# Antibody Fv designs against a bacterial DUF6980 domain-containing protein

Target, a bacterial DUF6980 domain-containing protein: MTKHCCDQMTYHANLTCEIHKNLFDCPDKLIIFHEEDCEYGLIIHDGGSSTIEIMFCPWCGINLGY

Starting Fv, numbered sequentially along each chain: VH: QVQLVQSGAEVKKPGSSVKVSCKTSGGDFSKYPTNWVRQAPGQGPEWMGRVNPKKGITNYAQKFQGRITITADKSTSTAYMELSSLTSEDTAIYYCARNLSPFQPFAFQYWGQGTLVTVSS VL: QSVLTQPPSASGTPGQRVTISCSGSSSDIRFDYVNWYQHLPGTAPKLLMSSDSDRTSGVPARFSGSKSGTSASLAISGLRSEDEADYYCASASGNTNRLVFGGGTKLTVL

Modelled complex:
């Protein structure tokens, strides 16, 4: 399991869903890591794949280092 | 292989400024922030700040805010740290450092060789 | 103010196991990952451990890290003379948004 900045980010960034193949459809999935840009996004559950970039970890508060 | 190479040692007088360079080779300079850490004699390391060349964003430790300027030149893959209003307490070895993983921005895998800055009258 | 406290020194003989502690005096490292660095005189620091217990590639398996509550530990088993160095813990503090290093532990191999 890939470790991120803290236990909470590690949990949320690695979360998978037994029910939804597309993670953007999973109501419990809140965080996605965009590998092409090396940036974290909050998932907007609008039926698409929209995200909002975050600059700080919502749990431990550190700057994500972009 | 990523390498960070710093400018040479400097002797400075109190009240002056110092500018240390850090050239990155063997990696994508623009993708990762360059961090600056110093270590004074008999003390632990001290994080000073960083610059992200891609976004142009800087972050400084509160202790150095107002005295430190960190910049990046993407065309030469070189970061610079300038510290002003020097006192003898600023005598230290200054390191640049870079994280290996974007997931852990403060776990520094790559370090420059260090630049000794001596502040004396 | 986040401060990481380490014993100023530690010692052991070749083949022994040594543990170096790291604790927050005014911060709670239960939720913040701790990294460990080895620093040999005349060289740059070397990242030994990240995320409390993840050994950096190329670091011998006799180095291990752990964290329990507000205290982190670096353990070195099968101690060797080349392990004589300064050791620093570090953690990124959310409340100050900065990296904090411990004061360091000088390890002597007798």
């Amino acid at each position: 399991m890939t470790k991120h900045c803290c236990d909470q980010m590690t949990y949320h960034a690695n979360l998978t869903c037994e029910i939804h193949k597309n993670l953007f459809d999973c109501p419990d999935k809140l965080i996605i890591f965009h590998e092409e840009d090396c940036e974290y996004g909050l998932i907007i559950h609008d039926g698409g794949s929209s995200t909002i970039e975050i600059m700080f970890c919502p749990w431990c508060g550190i700057n994500l280092g972009y | 292989q990523v390498q960070l190479v710093q400018s040479g040692a400097e002797v400075k007088k109190p009240g002056s400024s110092v500018k240390v360079s850090c050239k990155t080779s063997g990696g994508d300079f623009s993708k990762y922030p360059t961090n600056w850490v110093r270590q004074a004699p008999g003390q632990g390391p001290e994080w000073m700040g960083r610059v992200n060349p891609k976004k142009g964003i800087t972050n400084y430790a509160q202790k150095f805010q107002g005295r430190i300027t960190i910049t990046a030149d993407k065309s030469t893959s070189t970061a610079y740290m300038e510290l002003s209003s020097l006192t003898s307490e600023d005598t230290a070895i200054y390191y640049c450092a870079r994280n290996l993983s974007p997931f852990q921005p403060f776990a520094f895998q790559y370090w420059g060789q260090g630049t000794l800055v001596t502040v004396s009258s | 103010q986040s401060v990481l406290t380490q014993p100023p020194s530690a010692s052991g003989t070749p083949g022994q196991r040594v543990t170096i502690s790291c604790s927050g005096s005014s911060s709670d490292i239960r939720f913040d990952y701790v990294n460990w660095y080895q620093h040999l005189p005349g060289t740059a620091p070397k990242l030994l451990m990240s995320s409390d217990s993840d050994r950096t590639s190329g670091v011998p398996a006799r180095f291990s890290g752990s964290k329990s509550g507000t205290s982190a530990s670096l353990a070195i088993s099968g101690l060797r003379s080349e392990d004589e160095a300064d050791y620093y813990c570090a953690s990124a503090s959310g409340n100050t948004n900065r990296l904090v290093f411990g004061g360091g532990t000088k390890l002597t191999v007798l």

All structures and binding outcomes here were computed, not measured.

Design 1. VH P33Y+K55R+P102S was predicted to impair binding severely relative to the starting Fv, which remained the baseline. Originally, VH Lys55 formed salt bridges with target Glu39 and Glu53, VH Pro102 rested against target Phe33 and Cys38, and VH Pro33 grazed target Gly65 and Tyr66. The variant could not be placed reliably. Replacing two prolines may have loosened the loops, but no substitution was isolated.

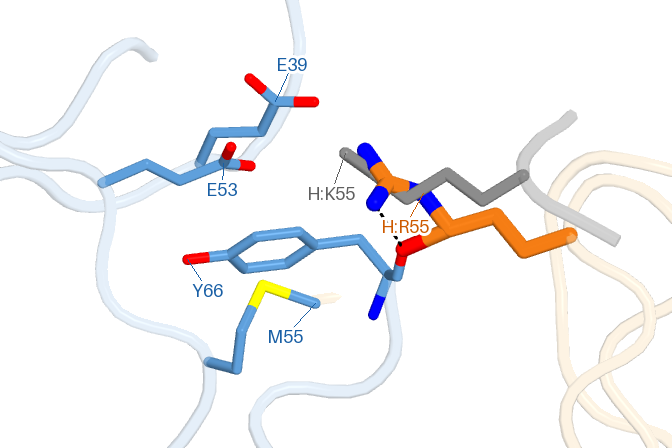
VH K55R, with the old side chain in gray, the new in orange, and target Glu39, Glu53, Met55 and Tyr66 in blue. Only one of the repeated predictions is pictured each time, with dashes for its possible hydrogen bonds; the discussion ignores those that don't recur across predictions.

Design 2. VH K55R+F103E was computed to be favorable and became the baseline. VH Arg55 kept both salt bridges and the packing against target Tyr66. VH Glu103, like the phenylalanine, lay against target Thr2, His4 and Phe33 and made a backbone hydrogen bond with Cys5. Elsewhere, VH Pro105 reached target Ile62 and VL Gly94 bonded to the target Cys60 backbone, while some other contacts lapsed. The unchanged contacts at the substituted sites did not explain the gain.

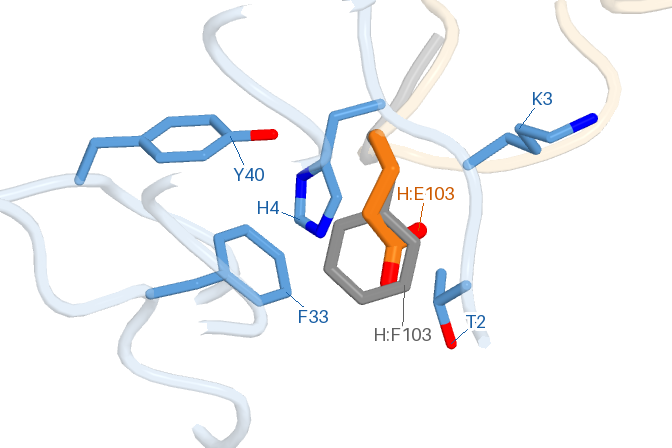
VH F103E beside target Thr2, Lys3, His4 and Phe33.

Design 3. VH Q104A was predicted to be strongly deleterious and was dropped. VH Gln104, in CDR-H3, had packed against target Lys3 and His4, and with alanine no dependable binding mode emerged. As a lone substitution, it suggested that a methyl group is too short to support this part of the interface.

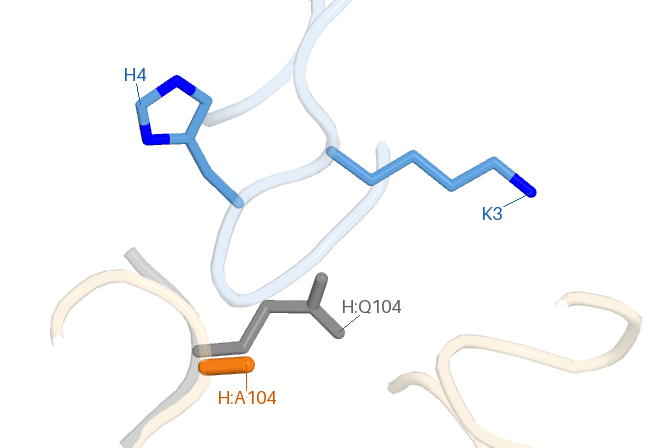
VH Q104A beside target Lys3 and His4.

Design 4. VH K54R with VL Y33A+S93L was computed to be highly unfavorable. In the baseline, VL Tyr33 lay along target Lys3 through Asp7 and hydrogen-bonded to Asp7 and Thr10. VH Lys54 engaged target Glu39 and the Asp37 backbone, while VL Ser93 only brushed target Ile62. The variant's placement was uncertain. Losing the broad tyrosine contact was a plausible cause, though the other substitutions may have contributed.

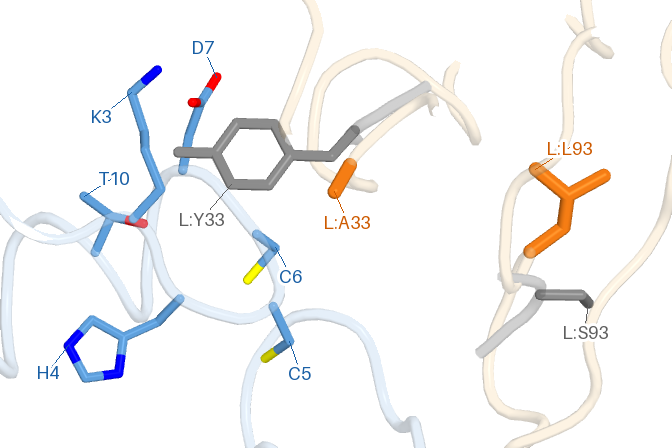
VL Y33A+S93L laid onto the baseline pose, with target Lys3 through Asp7 and Thr10.

Design 5. VL D32H was predicted to improve binding and was carried forward. The CDR-L1 aspartate had scarcely reached target Cys60, whereas histidine packed against it and hydrogen-bonded to its backbone. This apparently outweighed losing the VL Gly94 bond to that residue and the VH Phe106 contact with target Ile62. Removing a negative charge near target Asp7 may also have helped.

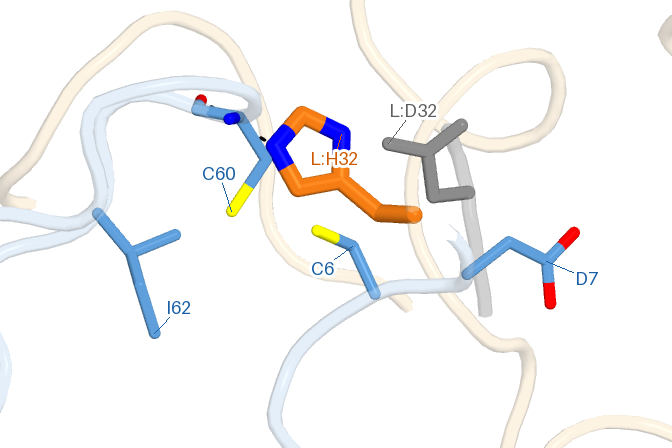
VL D32H with target Cys6, Asp7, Cys60 and Ile62.

Design 6. VH K54H+E103L with VL N95L was predicted to impair binding greatly. VH His54, shorter than lysine and usually uncharged, lost the salt bridge to target Glu39 and the hydrogen bond to the Asp37 backbone. VH Leu103 retained its packing but not the backbone bond with target Cys5. VL position 95 had no consistent contact before or after, so the VH substitutions seemed the likelier cause.

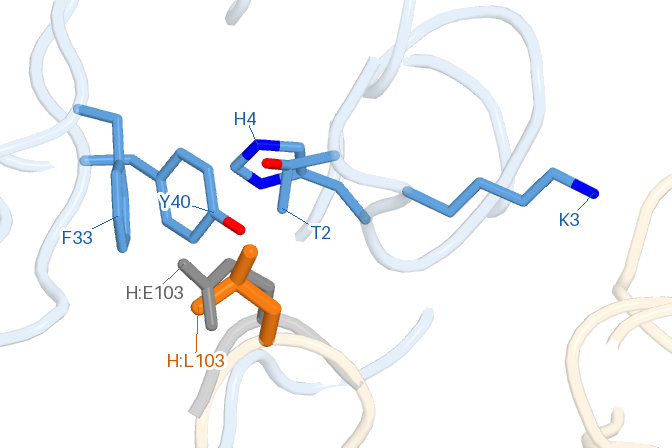
VH E103L with target Thr2, Lys3, His4 and Phe33.

Design 7. VH N59A with VL A92S+T96I was computed to be strongly unfavorable. VH Ala59 gave up a marginal contact with target Asn63. VL Ser92 still skimmed target Ile62, and VL Ile96 sat against target Phe56 as threonine had. These small differences did not account for so large a decline, although VH Arg50 also lost its hydrogen bond to the target Asn63 backbone.

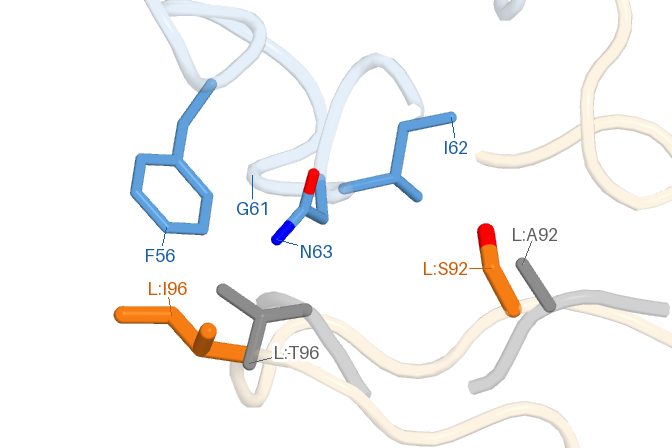
VL A92S+T96I near target Phe56, Gly61, Ile62 and Asn63.

Design 8. VH N52Y+E103F with VL H32W was predicted to be highly deleterious. VH Asn52 had bonded to the target Gly65 backbone and contacted Tyr66; tyrosine instead bonded to the target Asn63 backbone, which VH Arg50 released. VL Trp32 stayed against target Cys60 without the hydrogen bond, and VH Phe103 matched the glutamate's contacts. VH Arg55 also lost its salt bridge to target Glu39, suggesting that added bulk disturbed CDR-H2.

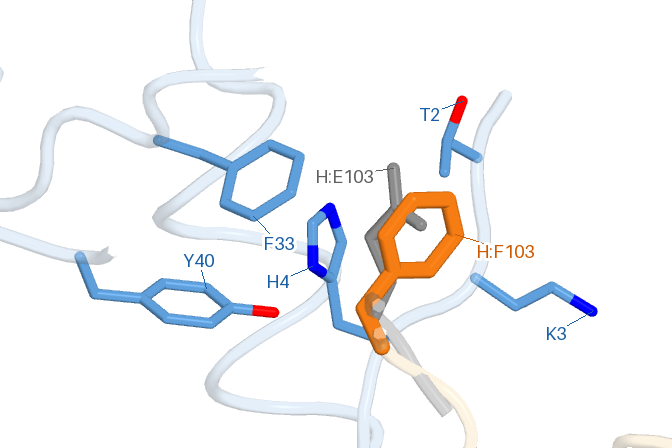
VH E103F near target Thr2, Lys3, His4 and Phe33.

Design 9. VH Q104Y with VL Y33S was predicted to impair binding sharply. Both original residues had contacted target Lys3 and His4, and no trustworthy complex was obtained without them. Serine retains a hydroxyl, but probably could neither cover the surface under the tyrosine ring nor reach target Asp7 and Thr10.

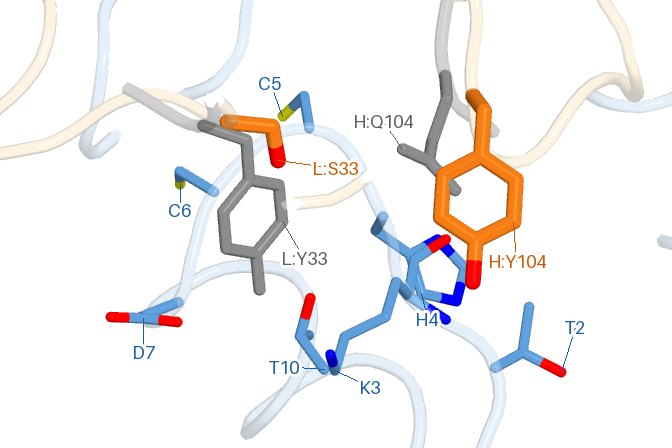
VH Q104Y and VL Y33S laid onto the baseline pose, with target Thr2 through Asp7 and Thr10.

Design 10. VH P102Q with VL D54E was computed to be very unfavorable. VH Gln102 preserved the proline's contact with target Cys38. In CDR-L2, VL Asp54 had formed a salt bridge with target Lys3, which glutamate hardly touched despite its identical charge. That pairing may depend on side-chain length, though lost proline rigidity in CDR-H3 could also have mattered.

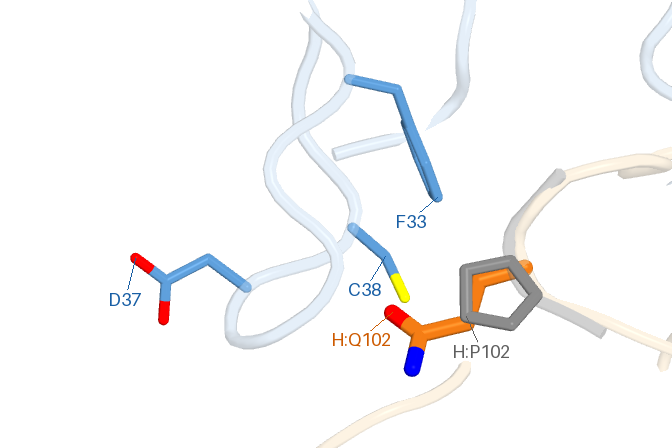
VH P102Q beside target Phe33, Asp37 and Cys38.

Design 11. VH K31Q+Q104Y was predicted to be deleterious. VH position 31 made no stable contact in either form. VH Tyr104 packed against target His4 and Cys5 instead of Lys3 and His4, and the Fv shifted. VH Asn52 and Lys54 changed backbone partners, and VH Arg50 lost its bond to target Asn63. The larger ring probably did not fit the baseline arrangement.

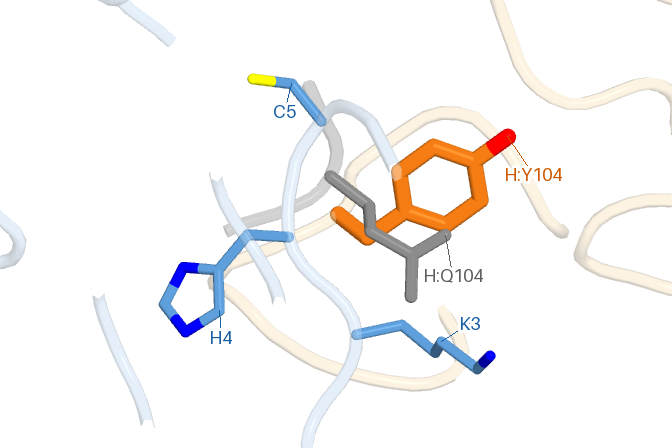
VH Q104Y beside target Lys3, His4 and Cys5.

Design 12. VH K54H+E103L was predicted to impair binding severely, so the pair from design 6 was harmful even without VL N95L. VH His54 made no lasting contact, again forfeiting target Asp37 and Glu39. VH Leu103 exchanged target Thr2 for Cys38 but this time kept the Cys5 backbone bond. Loss of that bond therefore could not explain both results, whereas removal of the lysine or the glutamate could.

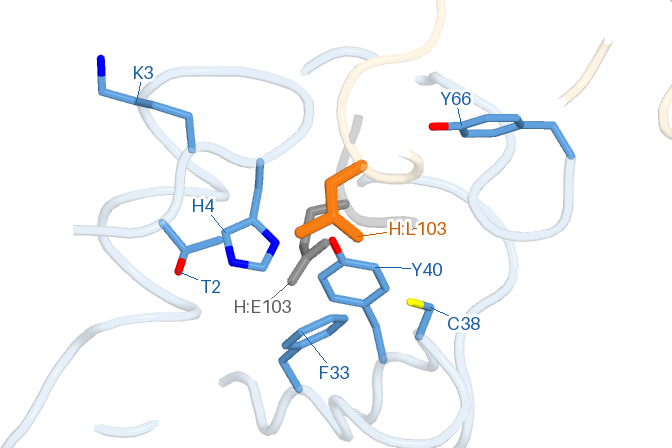
VH E103L among target Thr2, His4, Phe33 and Cys38.

Design 13. VL A92P+S93D+N97Q was predicted to be beneficial and became the baseline. VL Asn97 had only grazed target Asn63. Glutamine, one methylene longer, packed against target Phe56 and Ile62 and hydrogen-bonded to the Gly61 and Asn63 backbones. VH Phe106 also regained target Ile62. VL Pro92 stayed marginal and VL Asp93 made no steady contact, so the glutamine was the most visible contributor, although the other two may have shaped CDR-L3.

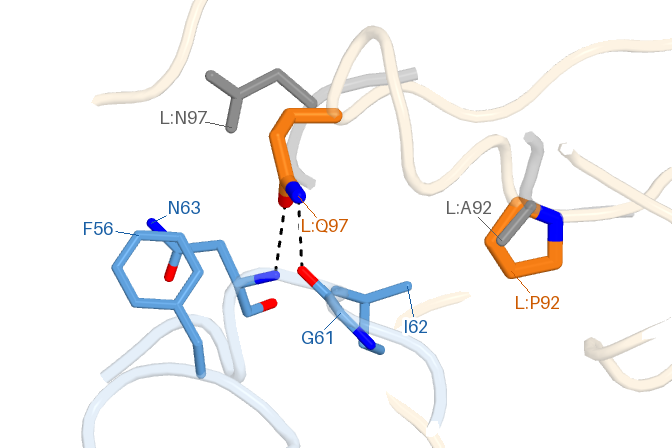
VL A92P+N97Q with target Phe56, Gly61, Ile62 and Asn63.

Design 14. VH K31T+R55K+P105L was computed to be highly unfavorable. VH Lys55 reproduced the arginine's contacts, and VH Thr31 just reached target Cys38. VH Leu105 pressed against target Leu64 and Gly65, where proline had sat lightly by Ile62 and Leu64. Meanwhile, VH Arg50 lost its bond to target Asn63, and VH Lys54 traded its contacts for a salt bridge with target Asp37. The extra packing may have come at the expense of CDR-H2 alignment.

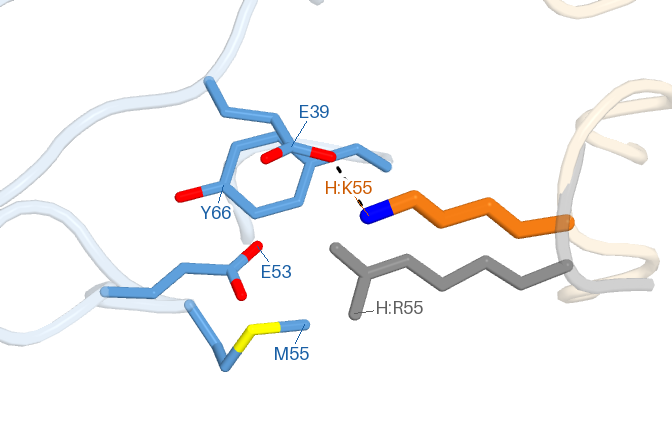
VH R55K with target Glu39, Glu53, Met55 and Tyr66.

Design 15. VL Y33L+G94R was predicted to impair binding and was not kept. VL Leu33 contacted only target Cys5 and Cys6, losing the wider packing and the hydrogen bonds to Cys6, Asp7 and Thr10. VL Arg94 packed against target Cys60 and Gly61 more fully than glycine had, but this apparently did not compensate.

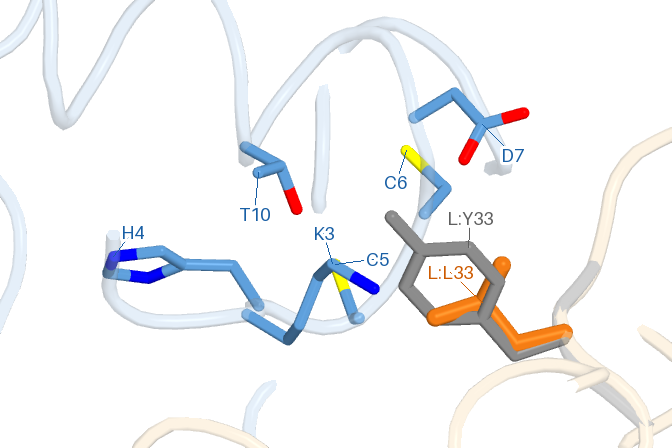
VL Y33L beside target Lys3 through Asp7 and Thr10.

The best overall was design 13, which carried VH K55R+F103E and VL D32H+A92P+S93D+N97Q and was predicted to improve binding greatly over the start.

Final sequence: VH: QVQLVQSGAEVKKPGSSVKVSCKTSGGDFSKYPTNWVRQAPGQGPEWMGRVNPKRGITNYAQKFQGRITITADKSTSTAYMELSSLTSEDTAIYYCARNLSPEQPFAFQYWGQGTLVTVSS VL: QSVLTQPPSASGTPGQRVTISCSGSSSDIRFHYVNWYQHLPGTAPKLLMSSDSDRTSGVPARFSGSKSGTSASLAISGLRSEDEADYYCASPDGNTQRLVFGGGTKLTVL

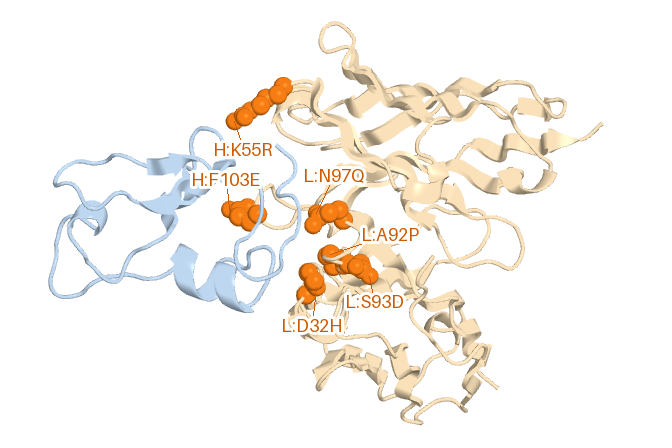
The final complex, with the target in pale blue, the Fv in pale orange and side chains that differ from the start as orange spheres.

Along the target's N-terminal stretch, the predictions favored tyrosine at VL 33, supplying both a broad ring and hydrogen bonds, glutamine at VH 104 against target Lys3 and His4, and aspartate at VL 54 paired with target Lys3. Glutamate at VH 103 was favored together with arginine at VH 55, but their effects were never separated. The target's acidic Glu39 and Glu53 appeared to suit long, positive side chains at VH 54 and 55. The target backbone from Cys60 to Gly65 suited polar groups able to reach it: VL His32, VL Gln97, VH Arg50 and VH Asn52. Only the histidine's benefit was isolated.

The predictions disfavored alanine at VH 104. With less certainty, because the substitutions came in combination, they also argued against shrinking VL Tyr33, lengthening VL Asp54, placing histidine at VH 54, adding large rings at VH 52, VH 104 or VL 32, and replacing the CDR-H3 prolines.